# A nanobody against a DUF1508 protein

The target is a DUF1508 domain-containing protein from Acidithiobacillus ferrivorans.

Target sequence: MHFSIKAIKAANKAAGQHFFDRSTMSFFQSRVCRKVTGHYFVTSERCRFDQSAKRTYTLRQVMDNGWISTVGDYGAYSTSRAAHAEAARLWDQDCLEIRQDEEADAGRWEAYTAA

Starting nanobody (VHH): QVQLVESGGGLVQAGDSLRLSCAASGRTSSTYSMAWFRQAPGKEREFVAAIIGKRETKYYADSVRGRFTISKDNAKNTVNLRMNSLKSEDTAIYYCAATEKRYTLRLARVDFYDYWGQGTQVTVSS

In silico complex, binder last:
């Protein structure tokens, strides 16, 4: 489980993906939003070839091997709020699956569902 | 019981586009999560893209950033991978994979997926 930008960067570096490479981040004018929701985080980017372009937001996921995936389309959100709202929704779904997996591993689900 | 059959591979040149398809047959509940992986010679299978659940949430490896698009045709129970701006580094056998599991943290793990196709070769010459 990753829950800070510092931890995500460390995991990604250890995995060898180099997602946060400085020249790539500079080329896309990338910024990393500080808020992390479970294993989801948000970056923003700006078209360097159009000085009037608005910043767009991209939802990211750090996987358990430290690699970072893009969730949905690149630049899909016009605000960080919209991207973080989707992160929260996806994290809620992921947490449901984690609980189901733990119950199956323990083999004790029926004992706990009698409430 | 799910059978997965990939198609659409071939030899193309750098910069070209290619569309892969994965036809699934059998229990539809077993294809809740579907993904593409690829394996270059001498390397382990690597995650490319996944499409999850009724909402068809899409996940992409950063190596295919903005170049590949995963989609699903529910009427045909088919998952597609549109590959644009192909590079020689994209040369690999591409595998379709499926599972009923939902936990997205493990989408890049080979052992997350219960069903696999035989693969289709994509070769990108420079």
């Amino acid at each position: 489980m990753h829950f800070s930008i510092k931890a995500i960067k460390a995991a990604n570096k250890a995995a060898g993906q180099h997602f946060f490479d400085r020249s790539t981040m500079s080329f896309f004018q990338s910024r990393v939003c500080r808020k992390v929701t479970g294993h989801y985080f948000v970056t923003s980017e700006r078209c360097r070839f159009d000085q009037s372009a608005k910043r767009t937001y991209t939802l990211r996921q750090v996987m358990d091997n430290g690699w970072i995936s893009t969730v949905g389309d690149y630049g899909a959100y016009s605000t960080s709020r919209a991207a973080h709202a989707e992160a929260a929704r996806l994290w809620d779904q992921d947490c449901l699956e984690i609980r189901q997996d733990e119950e199956a591993d323990a083999g004790r689900w029926e004992a706990y569902t009698a409430a | 019981q799910v059978q997965l059959v990939e198609s659409g591979g071939g030899l193309v040149q750098a910069g070209d586009s290619l569309r892969l398809s994965c036809a699934a047959s059998g229990r539809t509940s077993s294809t809740y999560s579907m993904a593409w992986f690829r394996q270059a010679p001498g390397k382990e299978r690597e995650f490319v893209a996944a499409i999850i659940g009724k909402r068809e949430t899409k996940y992409y490896a950063d190596s295919v950033r903005g170049r590949f698009t995963i989609s699903k045709d529910n009427a045909k129970n088919t998952v597609n991978l549109r590959m644009n701006s192909l590079k020689s580094e994209d040369t690999a056998i591409y595998y379709c994979a499926a599972t009923e599991k939902r936990y997205t943290l493990r989408l890049a793990r080979v052992d997350f997926y219960d069903y696999w196709g035989q693969g289709t070769q994509v070769t990108v010459s420079s």

The target site spans strands bearing Tyr40, Gln61 and Met63, loop residues including His39 and Asp64, and a helical stretch where Leu90, Trp91 and Ile98 lie among the acidic Asp94, Glu97 and Asp101. Numbering is sequential along each chain, with no antibody scheme applied. All structures and binding effects here are predictions; none is measured.

## 1. Arginine 106 to glutamine

Changing arginine 106 to glutamine, in the binder's CDR3 loop, renders it less sticky in the prediction. A positive charge is lost, but neither design can be placed reliably on the target, so no contact explains the decline.

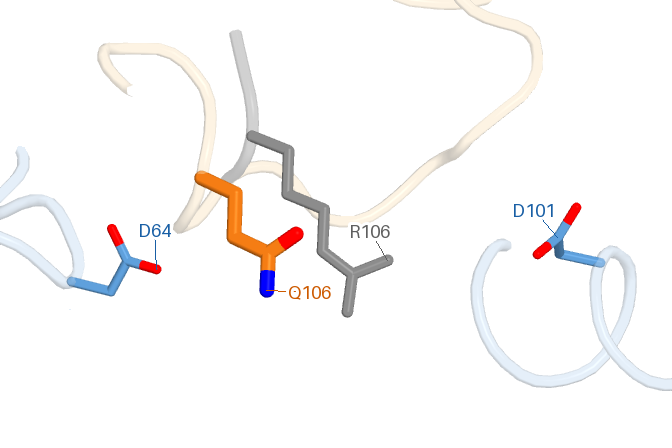
Arginine 106 (gray) to glutamine (orange), with target Asp64 and Asp101 in blue. Each close-up shows one of several predicted models, with close polar atoms joined by dashes; a bond that most other predictions lack is treated as absent in the text.

## 2. Threonine 104 to glutamine

Predicted binding by the threonine 104 to glutamine variant trails that of the running best, still the starting design. This CDR3 side chain grows longer and stays polar, but without a dependable pose the cause remains open.

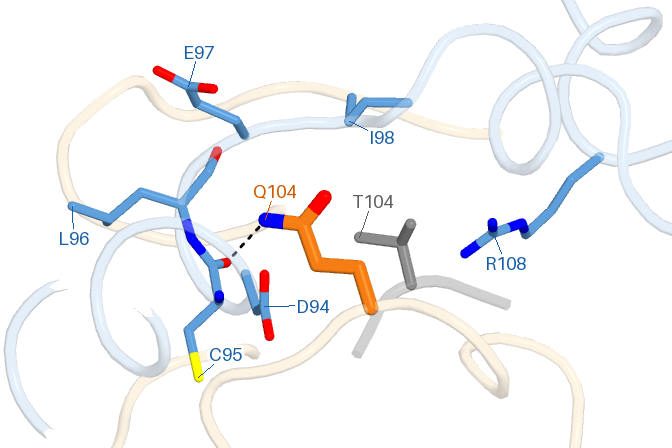
Threonine 104 to glutamine, with the old binder overlaid on the new pose near target Asp94, Glu97 and Ile98.

## 3. Alanine 108 to glycine

Change alanine 108 to glycine and the result is a predicted improvement in binding. The binder now takes a credible pose, with Gly108 in CDR3 just grazing target Met63. Losing the methyl group may give the loop room or backbone freedom to settle. The change is kept.

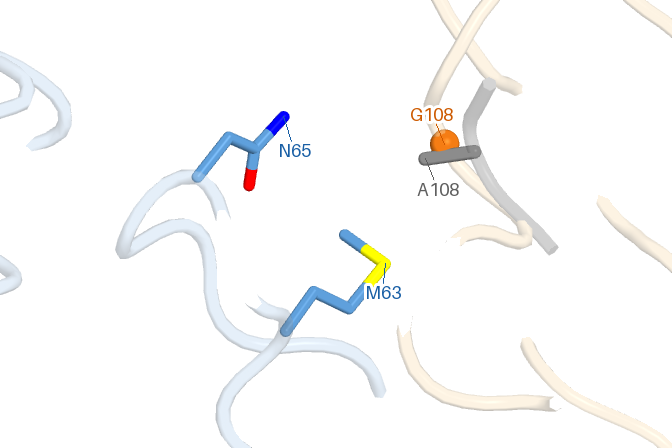
Alanine 108 to glycine, with target Met63 and Asn65.

## 4. Tyrosine 59 to serine

With tyrosine 59 changed to serine, modelled binding is impaired. In CDR2, Tyr59 hydrogen-bonds to target Tyr40 and rests against target Gln61 and Val71. Serine retains a hydroxyl but probably lacks the reach and surface to replace the ring, and the pose becomes uncertain.

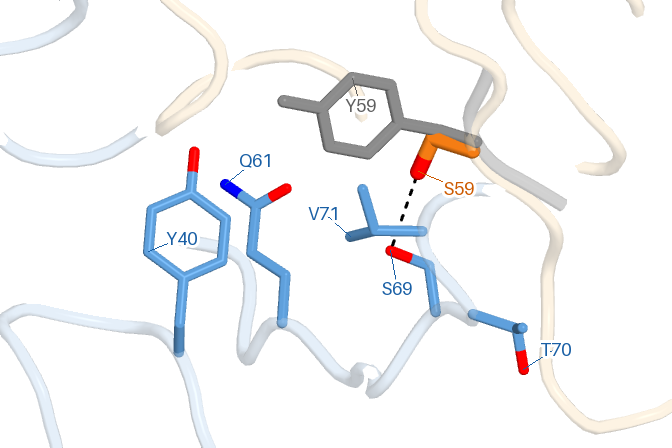
Tyrosine 59 to serine, with target Tyr40, Gln61 and Val71.

## 5. Leucine 107 to methionine

Swap leucine 107 for methionine and the nanobody ends up a stronger predicted binder. Both CDR3 residues lie against target Met63, so the contacts do not explain the gain, though a flexible, unbranched chain may fit more closely. Met107 joins Gly108 in the running best.

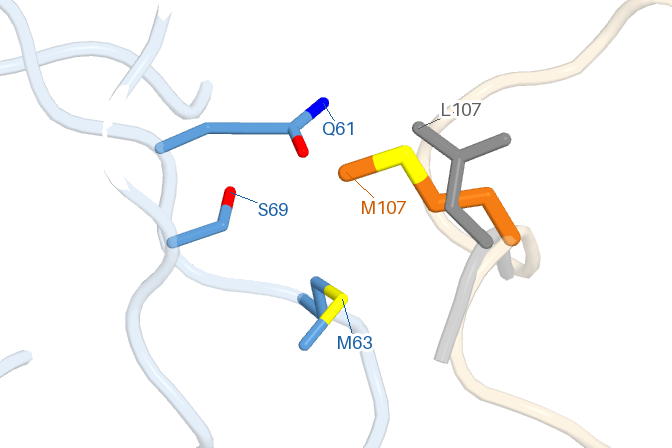
Leucine 107 to methionine, with target Gln61, Met63 and Ser69.

## 6. Phenylalanine 112 to tyrosine

Changing phenylalanine 112 to tyrosine is predicted to make the binder less sticky. Neither ring at this CDR3 position keeps a lasting contact with the target, so any cost of the added hydroxyl is presumably indirect.

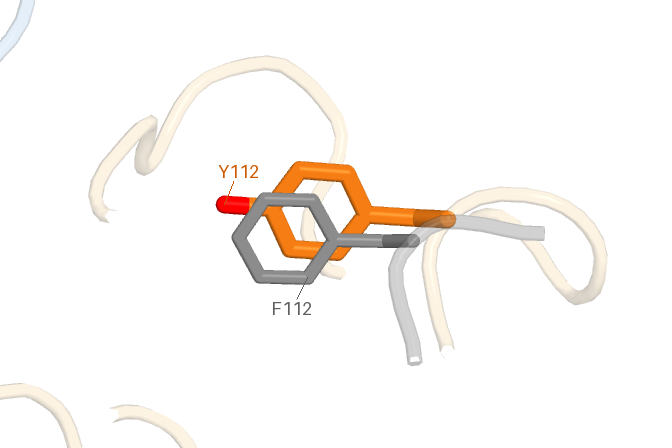
Phenylalanine 112 to tyrosine, with no target residue near enough to draw.

## 7. Tyrosine 103 to asparagine

Computed binding by the tyrosine 103 to asparagine variant far surpasses that of the running best. Either CDR3 residue touches target Ile98 and hydrogen-bonds through its backbone to target Asp101. The difference appears nearby, where binder Leu105 now also meets Ile98. Removing the bulky ring may let the loop seat better against the helix. Asn103 is carried forward.

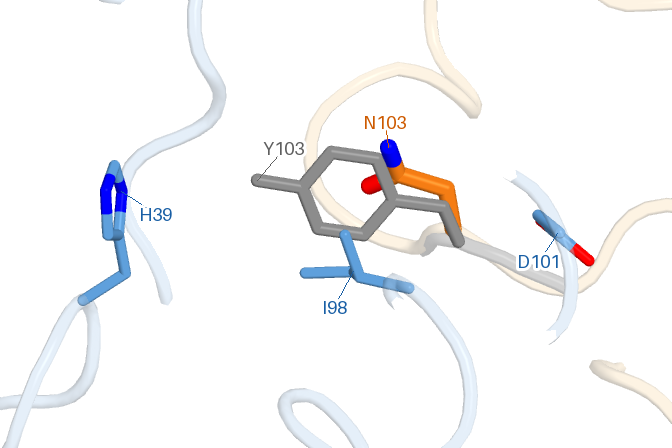
Tyrosine 103 to asparagine, with target His39, Ile98 and Asp101.

## 8. Arginine 109 to tyrosine

Change arginine 109 to tyrosine and there is essentially no shift in predicted binding. This CDR3 position trades a salt bridge to target Asp64 for packing against Asp64 and Asn65 and a hydrogen bond to the latter's backbone. Binder Leu105 and Arg106 also gain packing against Asp64. The gains seem to offset the loss, and Arg109 stays.

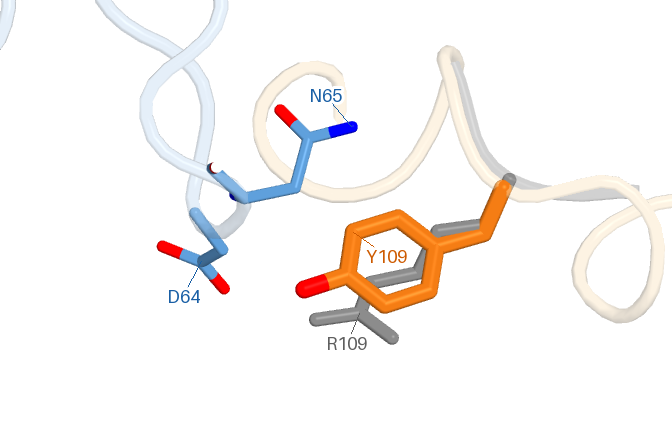
Arginine 109 to tyrosine, with target Asp64 and Asn65.

## 9. Threonine 104 to serine

With threonine 104 changed to serine, predicted binding is preserved. Both hydrogen-bond to target Gln61 and Asp94. Packing against Asp94 disappears, while binder Arg102 and Leu105 come to rest against target Gln100 and Gln61, respectively. Threonine's methyl group appears dispensable, but the running best is unchanged.

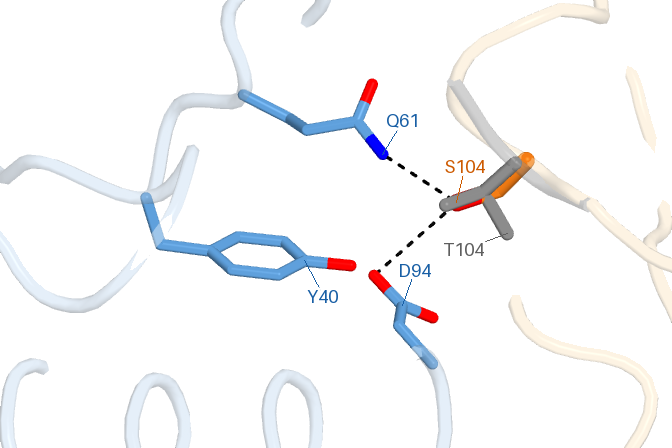
Threonine 104 to serine, with target Tyr40, Gln61 and Asp94.

## 10. Glycine 108 to lysine

Swap glycine 108 for lysine and the nanobody becomes a far weaker binder in the model. Glycine only brushes target Met63, yet with lysine no reliable pose remains. Since alanine also fares worse than glycine, the position probably needs minimal bulk or an unusually flexible backbone.

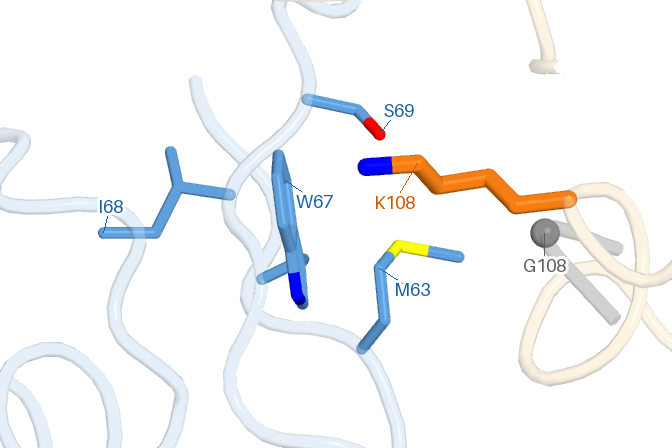
Glycine 108 to lysine, with target Met63, Trp67, Ile68 and Ser69.

## 11. Leucine 105 to phenylalanine

Changing leucine 105 to phenylalanine loosens the binder's predicted grip. In CDR3, Leu105 nestles against target His39, Trp91 and Ile98, with a main-chain hydrogen bond to Asp64. Phenylalanine keeps most of this and reaches target Met1, Phe3, Val62, Met63 and Trp109, but leaves Trp91.

Nearby, binder Arg102 loses its hydrogen bond to target Gln100, and both it and Asn103 lose backbone bonds to target Asp101. That aspartate instead takes a different hydrogen bond from Asn103 and a salt bridge from binder Arg106. The ring seems to win its broader contact by displacing the loop.

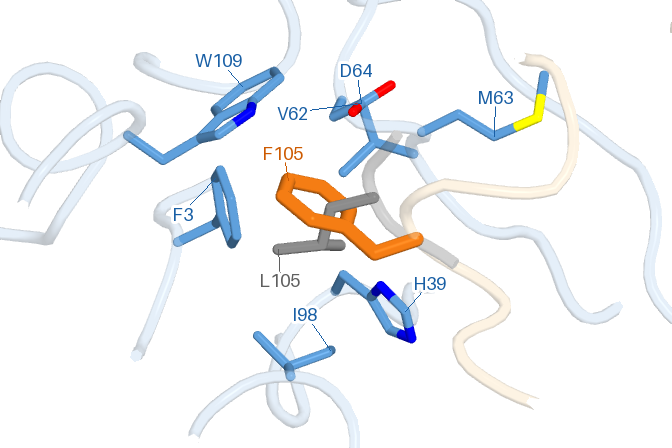
Leucine 105 to phenylalanine, with target Phe3, His39, Asp64, Ile98 and Trp109.

## 12. Threonine 104 to arginine

Expected binding by the threonine 104 to arginine variant resembles that of the running best. Hydrogen bonds to target Gln61 and Asp94 give way to salt bridges with target Asp94 and Glu97. Charge suits this acidic patch, but desolvating and ordering a long side chain may cancel the benefit. Thr104 remains.

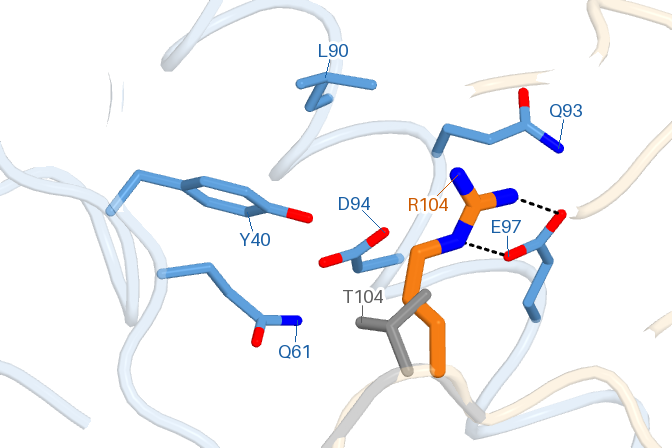
Threonine 104 to arginine, with target Gln61, Asp94 and Glu97.

## 13. Arginine 106 to tyrosine

Change arginine 106 to tyrosine and predicted binding declines. The salt bridge to target Asp64 becomes simple packing. Binder Asn103 loses its backbone bond to target Asp101, Thr104 its packing against target Asp94, and Leu105 its contact with target Ile98. New contacts, from Thr104 to target His39 and from Leu105 to target Met63 and Asp64, apparently fail to compensate.

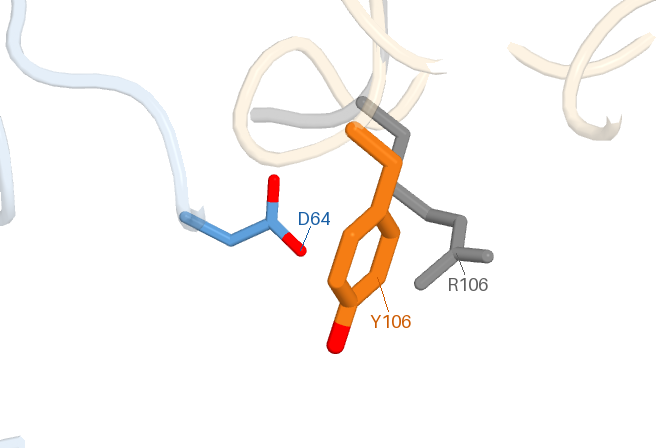
Arginine 106 to tyrosine, with target Asp64.

## 14. Threonine 57 to leucine

With threonine 57 changed to leucine, computed binding is impaired. Both CDR2 residues lean on target Leu90, so the contacts leave the decline unexplained. A hydrophobic neighbour does not guarantee that a greasier side chain helps.

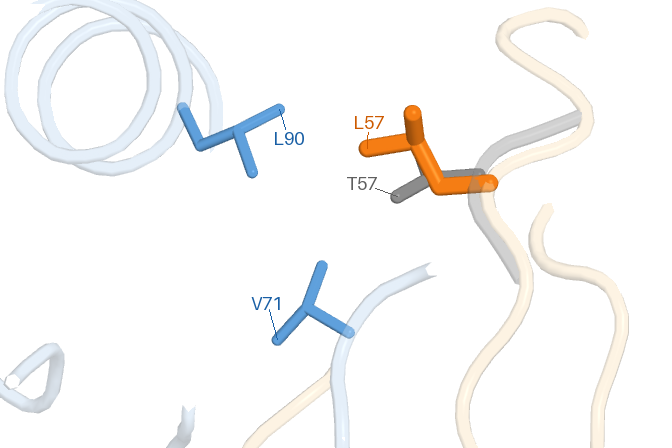
Threonine 57 to leucine, with target Val71 and Leu90.

## 15. Leucine 105 to tyrosine

Swap leucine 105 for tyrosine and the nanobody is predicted to bind far more weakly. Tyrosine keeps the main-chain bond to target Asp64 and touches target Phe3, His39, Val62 and Met63, but loses both Trp91 and Ile98. Like phenylalanine, it may be too bulky for leucine's niche, and burying its hydroxyl could add a further cost.

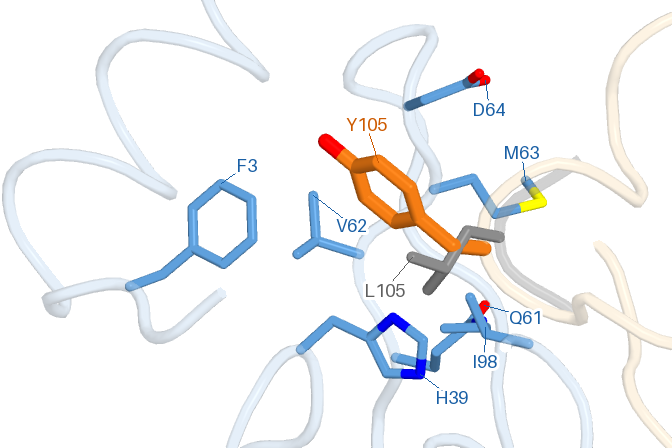
Leucine 105 to tyrosine, with target Phe3, His39, Met63, Asp64 and Ile98.

## 16. Arginine 106 to histidine

Changing arginine 106 to histidine renders the binder less sticky in the model. A hydrogen bond replaces the salt bridge to target Asp64, and binder Asn103, Thr104 and Leu105 lose the same contacts as with tyrosine here. Glutamine, tyrosine and the mostly neutral histidine all fall short, suggesting that arginine's charge and reach matter.

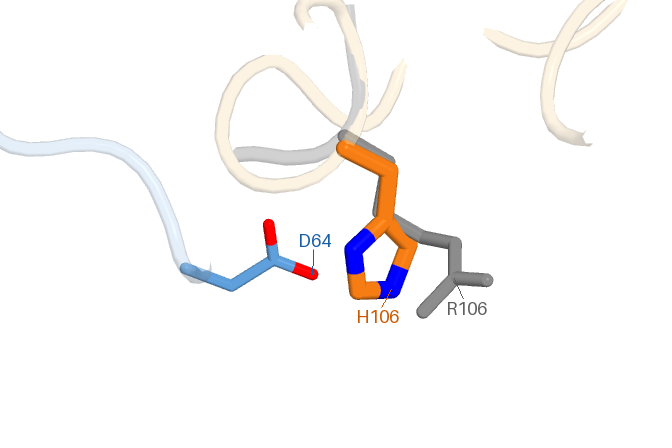
Arginine 106 to histidine, with target Asp64.

## What this target wants from a binder

The best design combines tyrosine 103 to asparagine, leucine 107 to methionine and alanine 108 to glycine. Its predicted binding is far better than that of the start, and its interface is modelled with confidence.

Final sequence: QVQLVESGGGLVQAGDSLRLSCAASGRTSSTYSMAWFRQAPGKEREFVAAIIGKRETKYYADSVRGRFTISKDNAKNTVNLRMNSLKSEDTAIYYCAATEKRNTLRMGRVDFYDYWGQGTQVTVSS

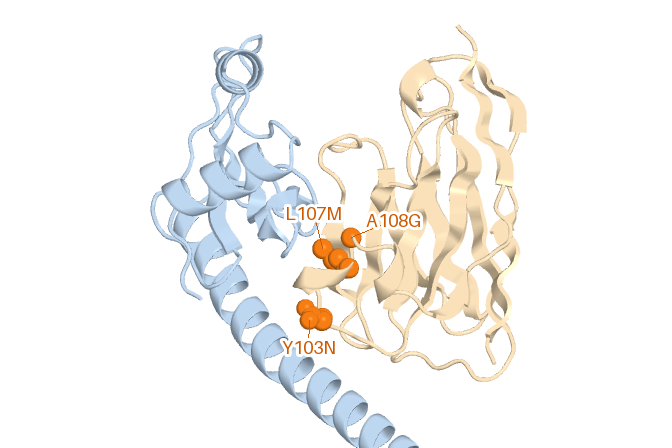
The final complex, with the target pale blue, the binder pale orange and the changed side chains as orange spheres.

The predictions favor a CDR3 that combines modest hydrophobic side chains with well-placed positive charges. Binder Leu105 fits against target His39, Trp91 and Ile98, and Met107 against target Met63, with compact asparagine preferred at 103 and glycine at 108. Binder Arg106 and Arg109 pair with target Asp64, although tyrosine serves about as well at 109. Position 104 accepts a small hydroxyl residue or arginine facing target Asp94.

In CDR2, the predictions favor the Tyr59 ring against the target's strands. Other modelled supports go untested: salt bridges from binder Arg55 to target Asp94 and Glu97, from Arg102 to target Asp101 and from Asp62 to target Arg60, and backbone bonds from binder Lys58 and Tyr60 to target Gly72 and Thr70.

On the binder, the predictions disfavor aromatic rings at 105, neutral replacements at 106, a side chain at 108 and serine at 59, along with leucine at 57, tyrosine at 112 and, in the starting design, glutamine at 104. They appear to reward a well-seated loop more than added bulk.